# Side-chain swaps in a nanobody against the Niban 2 PH domain

The target is the PH domain of human Protein Niban 2.

Target sequence: RIVFSGNLFQHQEDSKKWRNRFSLVPHNYGLVLYENKAAYERQVPPRAVINSAGYKILTSVDQYLELIGNSLPGTTAKSGSAPILKCPTQFPLILWHPYARHYYFCMMTEAEQDKWQAVLQDCIR

Starting nanobody (VHH), numbered sequentially rather than by an antibody scheme: QLQLVESGGGLVQAGGSMRLSCAASRNAFILYAGWHRQAPGKQRELVAKILGGVIGYADSVKGRFTISRDNTKNTVYLQMNSLKVEDTAVYYCAAVTSQAQRLYWGQGTQVTVSS

Nothing here is measured experimentally: all structures and binding effects are computational predictions.

Mutant 1. Predicted affinity after Q101D, in CDR3, stands above that of the starting design. The binder's Gln101 hydrogen-bonds to the backbone of target Val49 and rests against target Tyr103. The shorter Asp101 takes different partners on the target: it forms a salt bridge with Arg101, hydrogen-bonds to Gln10 and the backbone of Glu13, and bonds to Gln12 through its own backbone. A compact hydrogen-bond acceptor seems well suited to this polar patch. The mutant becomes the incumbent, the best design so far and the one on which the next swap is made.

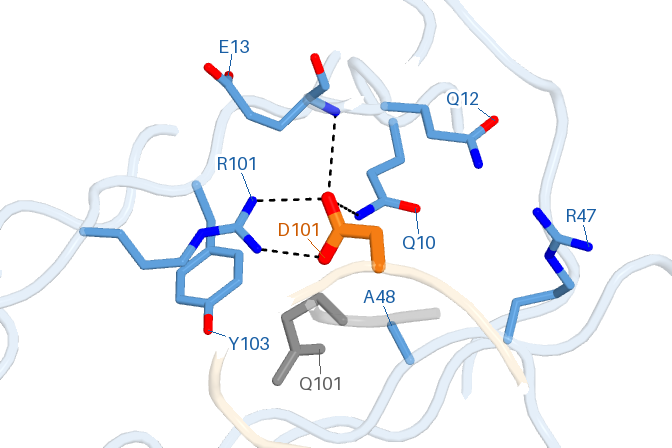
Q101D is shown near target Gln10, Gln12, Glu13 and Arg101, with the old side chain gray, the new one orange and target residues blue. Each close-up shows one of several predicted models, with close polar atoms joined by dashes; some don't hold up in repeat predictions, and the text doesn't count them.

Mutant 2. The V96F mutant's computed affinity is far lower than the incumbent's. Val96, in CDR3, fits against target Pro46, Ala48 and Val49, whereas with Phe96 the nanobody cannot be placed reliably on the target. Both side chains are hydrophobic, so the likely problem is size: an aromatic ring needs much more room than valine does. Val96 stays.

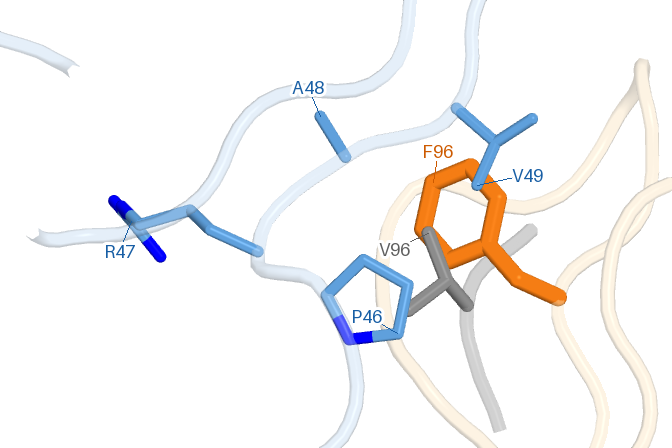
V96F is shown beside target Pro46, Arg47, Ala48 and Val49.

Mutant 3. Here D101E is examined, and predicted binding is diminished by it. Glu101 keeps the hydrogen bond to target Gln10 and the salt bridge with target Arg101, but lacks the bonds that aspartate makes to target Gln12 and Glu13. Since the charge is unchanged, the extra methylene probably spoils the fit of CDR3 against this patch. Asp101 is retained.

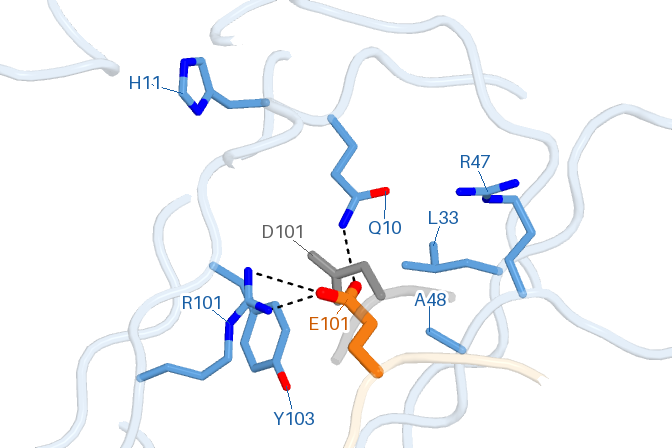
D101E is shown with target residues including Gln10, His11 and Arg101.

Mutant 4. Following D101T, modelled affinity decreases sharply relative to the incumbent. No dependable binding arrangement emerges, so there are no new contacts to compare with the old polar network. Threonine branches close to the backbone, and its hydroxyl may be unable to reach the partners that aspartate finds around target Gln10 and Arg101. The swap is dropped.

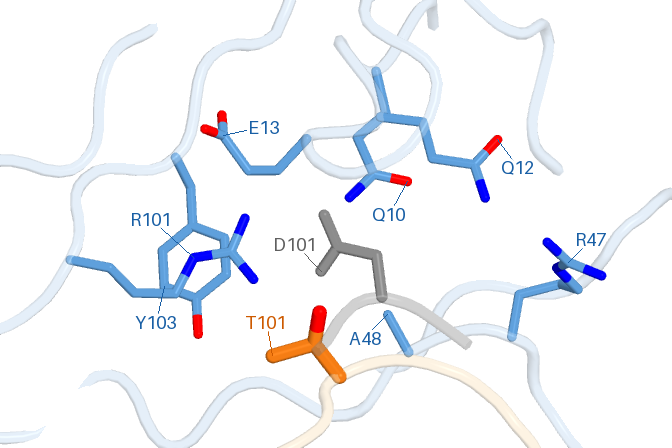
D101T is overlaid on the incumbent's pose, near target Gln10, Gln12, Glu13 and Arg101.

Mutant 5. Predicted affinity after the paired CDR3 swaps S98H and L103W stands far below that of the incumbent. Beforehand, the binder's Ser98 only grazes target Arg101 and Tyr103, while its Leu103 lies against target Pro45. Afterwards, the complex is too uncertain to interpret. Both swaps add bulk, which makes crowding plausible, but neither can be blamed individually and neither is kept.

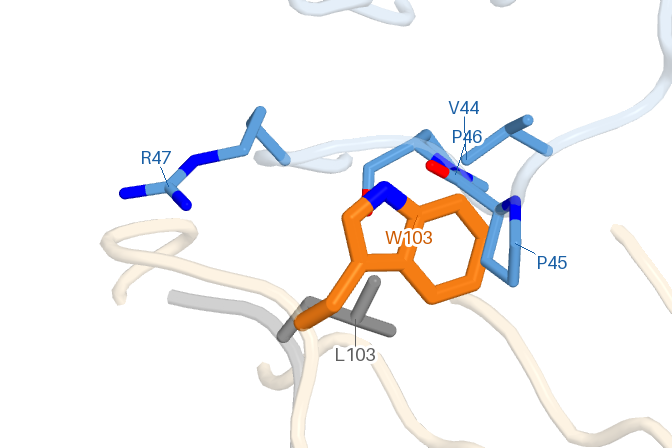
L103W is overlaid on the incumbent's pose, beside target Val44, Pro45, Pro46 and Arg47.

Mutant 6. Compared with the incumbent, the Y32P mutant has a much lower expected affinity. Tyr32, in CDR1, lies against target Pro45 and Pro46, a pairing that is often favorable because aromatic rings fit well onto proline rings. The mutant yields no trustworthy model of the complex. Proline both removes the aromatic surface and constrains the binder's backbone, and either effect could matter. Tyr32 stays.

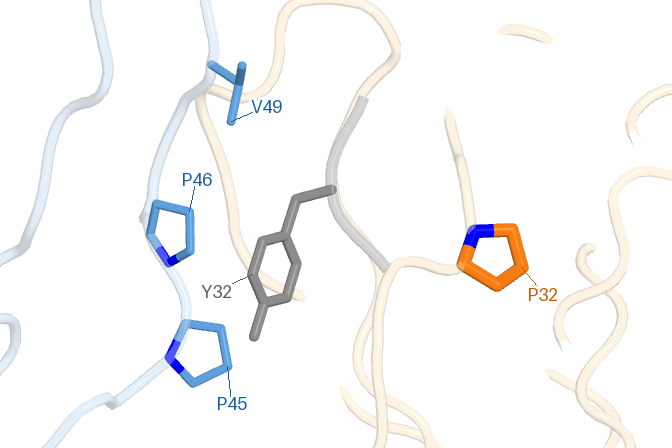
Y32P is overlaid on the incumbent's pose, with target Pro45, Pro46 and Val49.

Mutant 7. Here Y32L is examined, and modelled binding is greatly diminished by it. Again the nanobody has no well-defined placement. Leucine is hydrophobic and leaves the backbone free of proline's restrictions, so the result suggests that target Pro45 and Pro46 call for more than a greasy neighbor, perhaps the breadth and flatness of the tyrosine ring. The incumbent is unchanged.

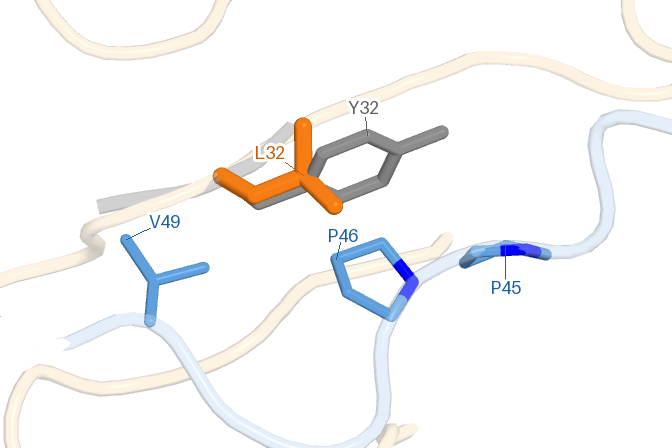
Y32L is superimposed on the incumbent's pose, beside target Pro45, Pro46 and Val49.

Mutant 8. With the incumbent as reference, computed affinity following Y32R decreases steeply. Tyrosine's contacts with the two target prolines give way to a model too doubtful to read. Arginine is long and has a flat tip, but its flexible, charged side chain is presumably a poor substitute for a ring on this nonpolar surface. Tyr32 is kept.

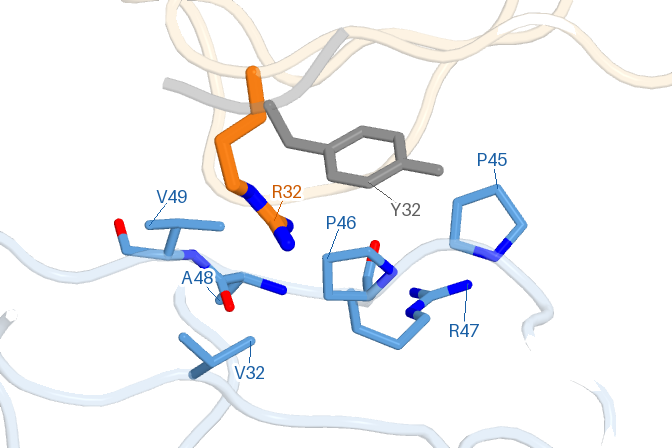
Y32R is overlaid on the incumbent's pose, near target Val32 and the stretch from Pro45 to Val49.

Mutant 9. Predicted affinity after L103A, in CDR3, stands above that of the incumbent. Ala103 still touches target Pro45, as leucine does. Elsewhere, the binder's Asp101 gains a hydrogen bond from its backbone to target Arg47, while its Val96 loses contact with target Val49 and its Arg102 loses a salt bridge with target Asp14. The smaller side chain may let CDR3 settle more comfortably, though this exchange of contacts does not by itself explain the gain. The new incumbent carries Q101D and L103A.

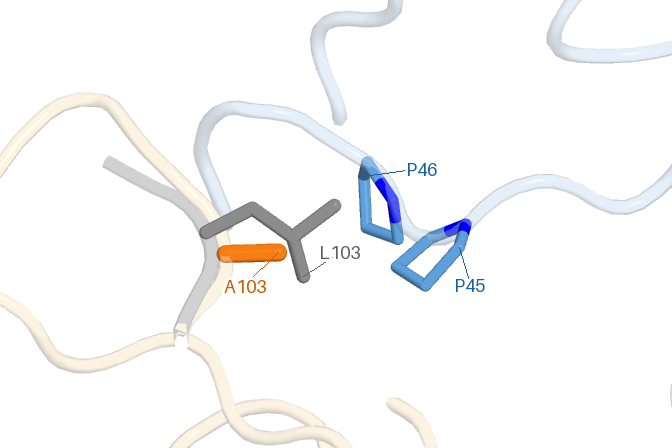
L103A is shown next to target Pro45 and Pro46.

Mutant 10. The mutant combining Y32M in CDR1 with A100V in CDR3 has a lower modelled affinity than the incumbent. Met32 touches target Pro46 and Val49 but gives up tyrosine's contact with Pro45. Val100 meets target Asp14, whereas Ala100 only brushes target Arg47 and Arg101. The binder's Leu51 also trades target Val32 for Tyr29, and its Val96 regains target Val49. Losing the aromatic ring would fit the other results at position 32, but the two swaps are not separated here. Both are discarded.

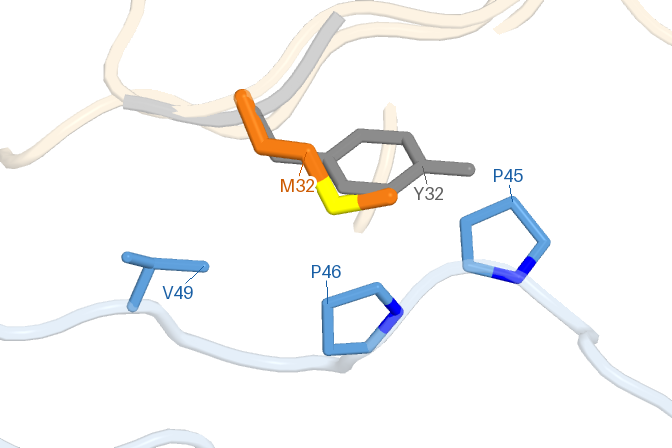
Y32M is shown with target Pro45, Pro46 and Val49.

Mutant 11. Here G52L and G56T, both in CDR2, are examined together, and predicted binding is enhanced by the pair. Gly52 scarcely reaches target Tyr29, while Leu52 nestles against target Val49 and Asn51 and hydrogen-bonds through its backbone to target Asn28. Binder position 56 has no consistent target contact as either glycine or threonine. In addition, the binder's Val54 now meets target Asn28, and its Val96 recovers target Val49. The contacts suggest that leucine extends the buried surface, although an indirect contribution from Thr56 cannot be excluded. Both swaps pass into the incumbent.

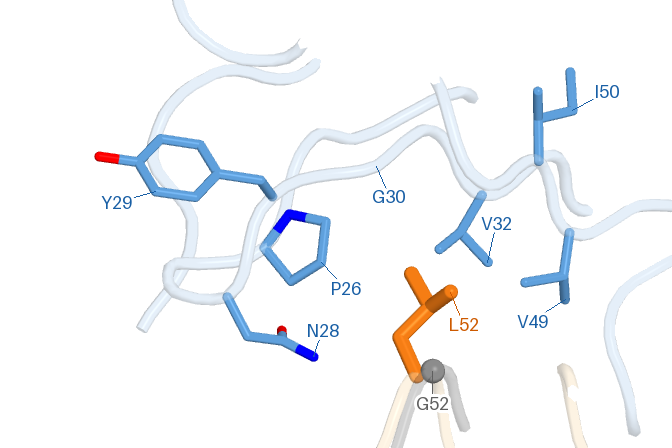
G52L is shown among target residues including Asn28, Tyr29, Val32 and Val49.

Mutant 12. Following S98D in CDR3, expected affinity is maintained at about the incumbent's level. In the incumbent, the backbone of Ser98 hydrogen-bonds to target Arg101, whereas Asp98 only skims target Arg101 and Tyr103. Placing a negative charge near an arginine does not guarantee a salt bridge, which also needs suitable geometry. Ser98 stays.

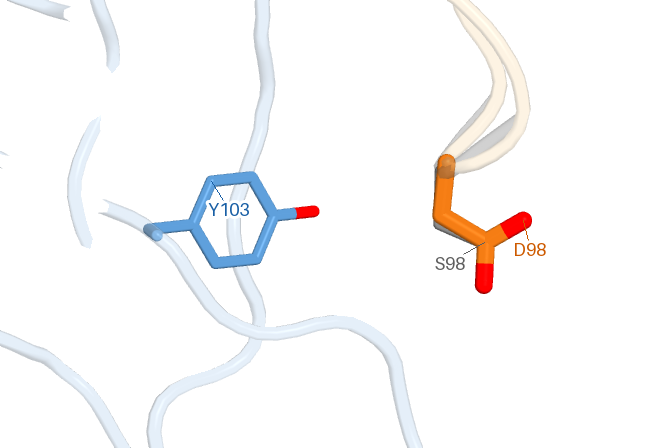
S98D is shown beside target Tyr103.

Mutant 13. Computed affinity after D101N stands roughly level with that of the incumbent. Asn101 keeps the backbone hydrogen bond to target Arg47 and replaces the salt bridge to target Arg101 with a hydrogen bond, while contacts with target Gln10 and Gln12 disappear. On the binder, Ser98 shifts its backbone bond from target Arg101 to Tyr103, Gln99 gains one to target Arg101, and Ala94 meets target Pro45.

These small gains may offset the losses, and a negative charge appears dispensable in this background. Aspartate and asparagine share a length and shape that glutamine, glutamate and threonine lack, so geometry seems the best explanation for the results at this position. The incumbent keeps Asp101.

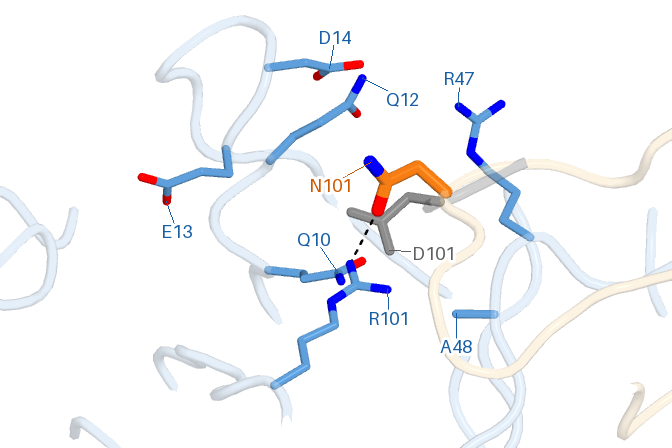
D101N is shown with target residues including Gln10, Gln12, Arg47 and Arg101.

Mutant 14. With Y32T in CDR1 and V54G in CDR2, the mutant's predicted affinity is far lower than the incumbent's. The swaps remove the ring that covers target Pro45 and Pro46 and the side chain that meets target Asn28, and no credible binding mode remains. The other losses at position 32 make Y32T a natural suspect, but V54G may contribute too. Neither is carried forward.

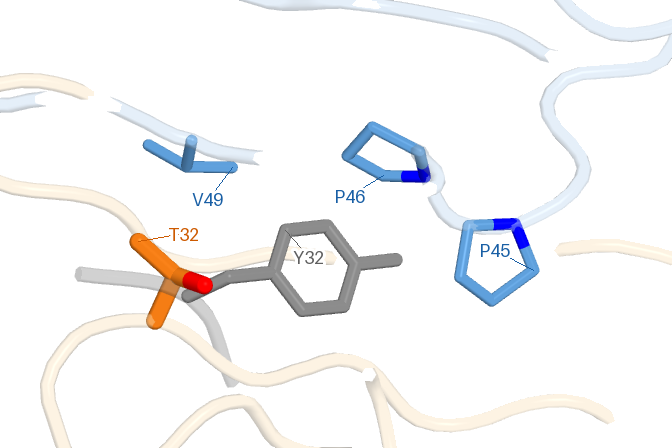
Y32T is overlaid on the incumbent's pose, near target Pro45, Pro46 and Val49.

Mutant 15. Here K49A, in CDR2, is examined, and modelled binding is essentially unaffected by it. Lys49 hydrogen-bonds to target Gln43, while Ala49 makes no lasting contact with the target. That bond seems to be worth little, as is common when a flexible side chain can bond to water just as well. With nothing gained, Lys49 remains.

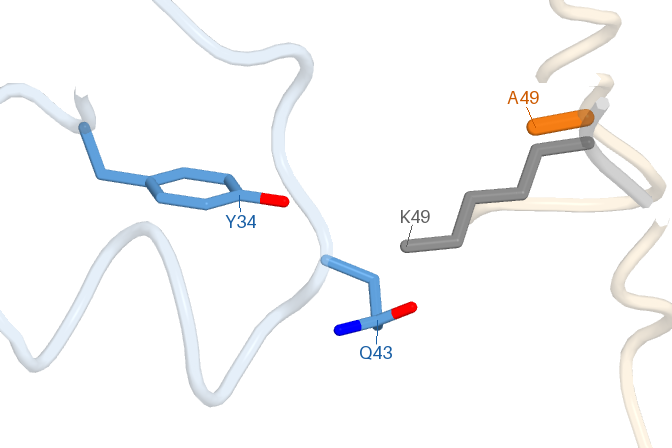
K49A is shown with target Tyr34 and Gln43.

Mutant 16. Following the CDR2 swaps L51H and G53N, predicted affinity decreases relative to the incumbent. Leu51 spans target Val32 and Val49, but His51 reaches only Val32. Binder position 53 has no stable contact before or after. The rest of CDR2 shifts as well: Lys49 loses its bond to target Gln43, Leu52 and Val54 lose their contacts with target Asn28, and Leu52 picks up target Tyr29. A polar histidine may suit two valines poorly, or replacing glycine may reshape the loop, and this mutant cannot distinguish the two. Both swaps are dropped.

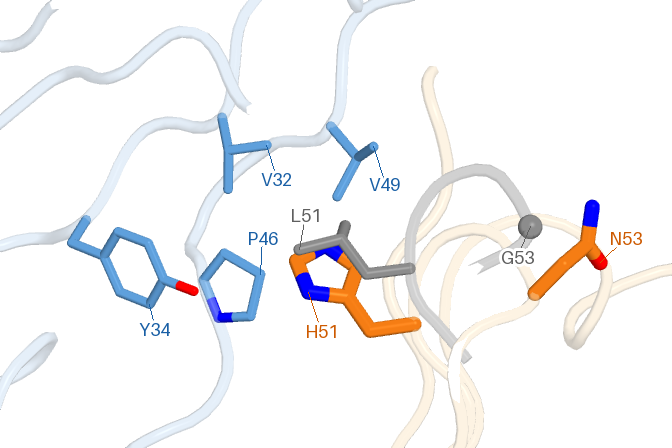
L51H and G53N are shown with target Val32, Tyr34, Pro46 and Val49.

Mutant 17. Expected affinity after A100E, in CDR3, stands about level with that of the incumbent. Like alanine, Glu100 makes only glancing contact with target Arg47 and Arg101. It forms no salt bridge with either, which suggests that this side chain lies at the rim of the interface, largely in solvent. Ala100 stays.

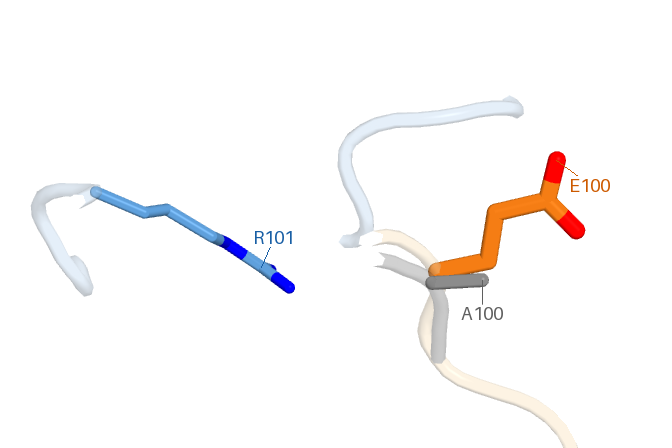
A100E is shown near target Arg101.

Mutant 18. The A100Q mutant's computed affinity is much the same as the incumbent's. Gln100 brushes target Asp14 as well as the two arginines that alanine skirts, without engaging any of them firmly. The similar results for alanine, glutamate and glutamine point to a tolerant position, and the incumbent is unchanged.

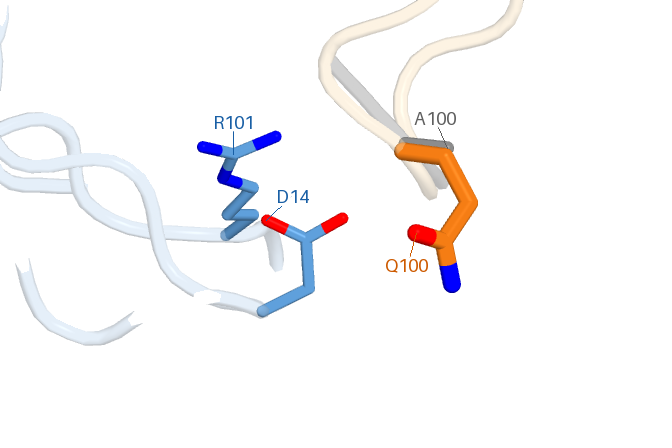
A100Q is shown with target Asp14 and Arg101.

The best design overall is mutant 11, which carries G52L, G56T, Q101D and L103A. Its predicted binding is far better than that of the starting nanobody, and its interface is modelled with confidence.

Final sequence: QLQLVESGGGLVQAGGSMRLSCAASRNAFILYAGWHRQAPGKQRELVAKILLGVITYADSVKGRFTISRDNTKNTVYLQMNSLKVEDTAVYYCAAVTSQADRAYWGQGTQVTVSS

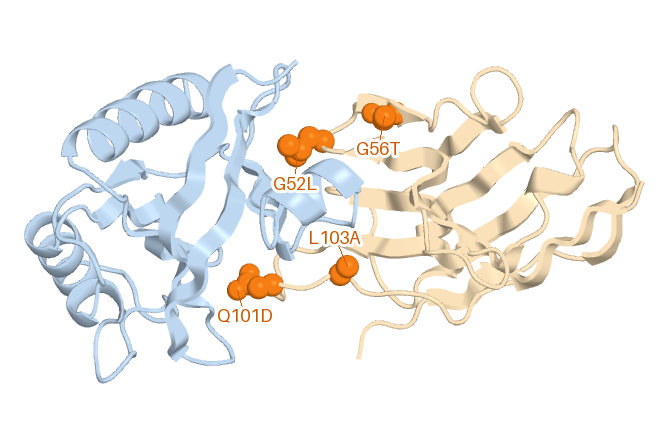
The whole final complex is shown with the target pale blue, the binder pale orange and the side chains that differ from the start as orange spheres.

The predictions favor a binder that closely covers the target's stretch from Pro45 to Val49. Binder Tyr32 lies on the two prolines, and a compact hydrophobic residue, Val96, fits against target Pro46, Ala48 and Val49. At binder position 103, alanine is preferred to leucine, and it joins framework His36 and Trp105 around target Pro45. The binder's Leu31, Leu51 and Leu52 gather around target Val49, with the benefit of Leu52 seen only in company with Thr56. For the polar patch around target Gln10 and Arg101, the predictions favor a short side chain with a planar polar end at binder position 101, either aspartate or, about equally, asparagine.

Binder positions 49, 98 and 100 tolerate the single swaps tried, but adding acidic residues at 98 or 100 brings no predicted gain despite the nearby target arginines. The predictions argue against replacing Tyr32 with the nonaromatic residues tried, enlarging Val96 to phenylalanine, or putting a longer or β-branched side chain at position 101. They also disfavor adding bulk at 98 and 103 together, and pairing histidine at 51 with asparagine at 53.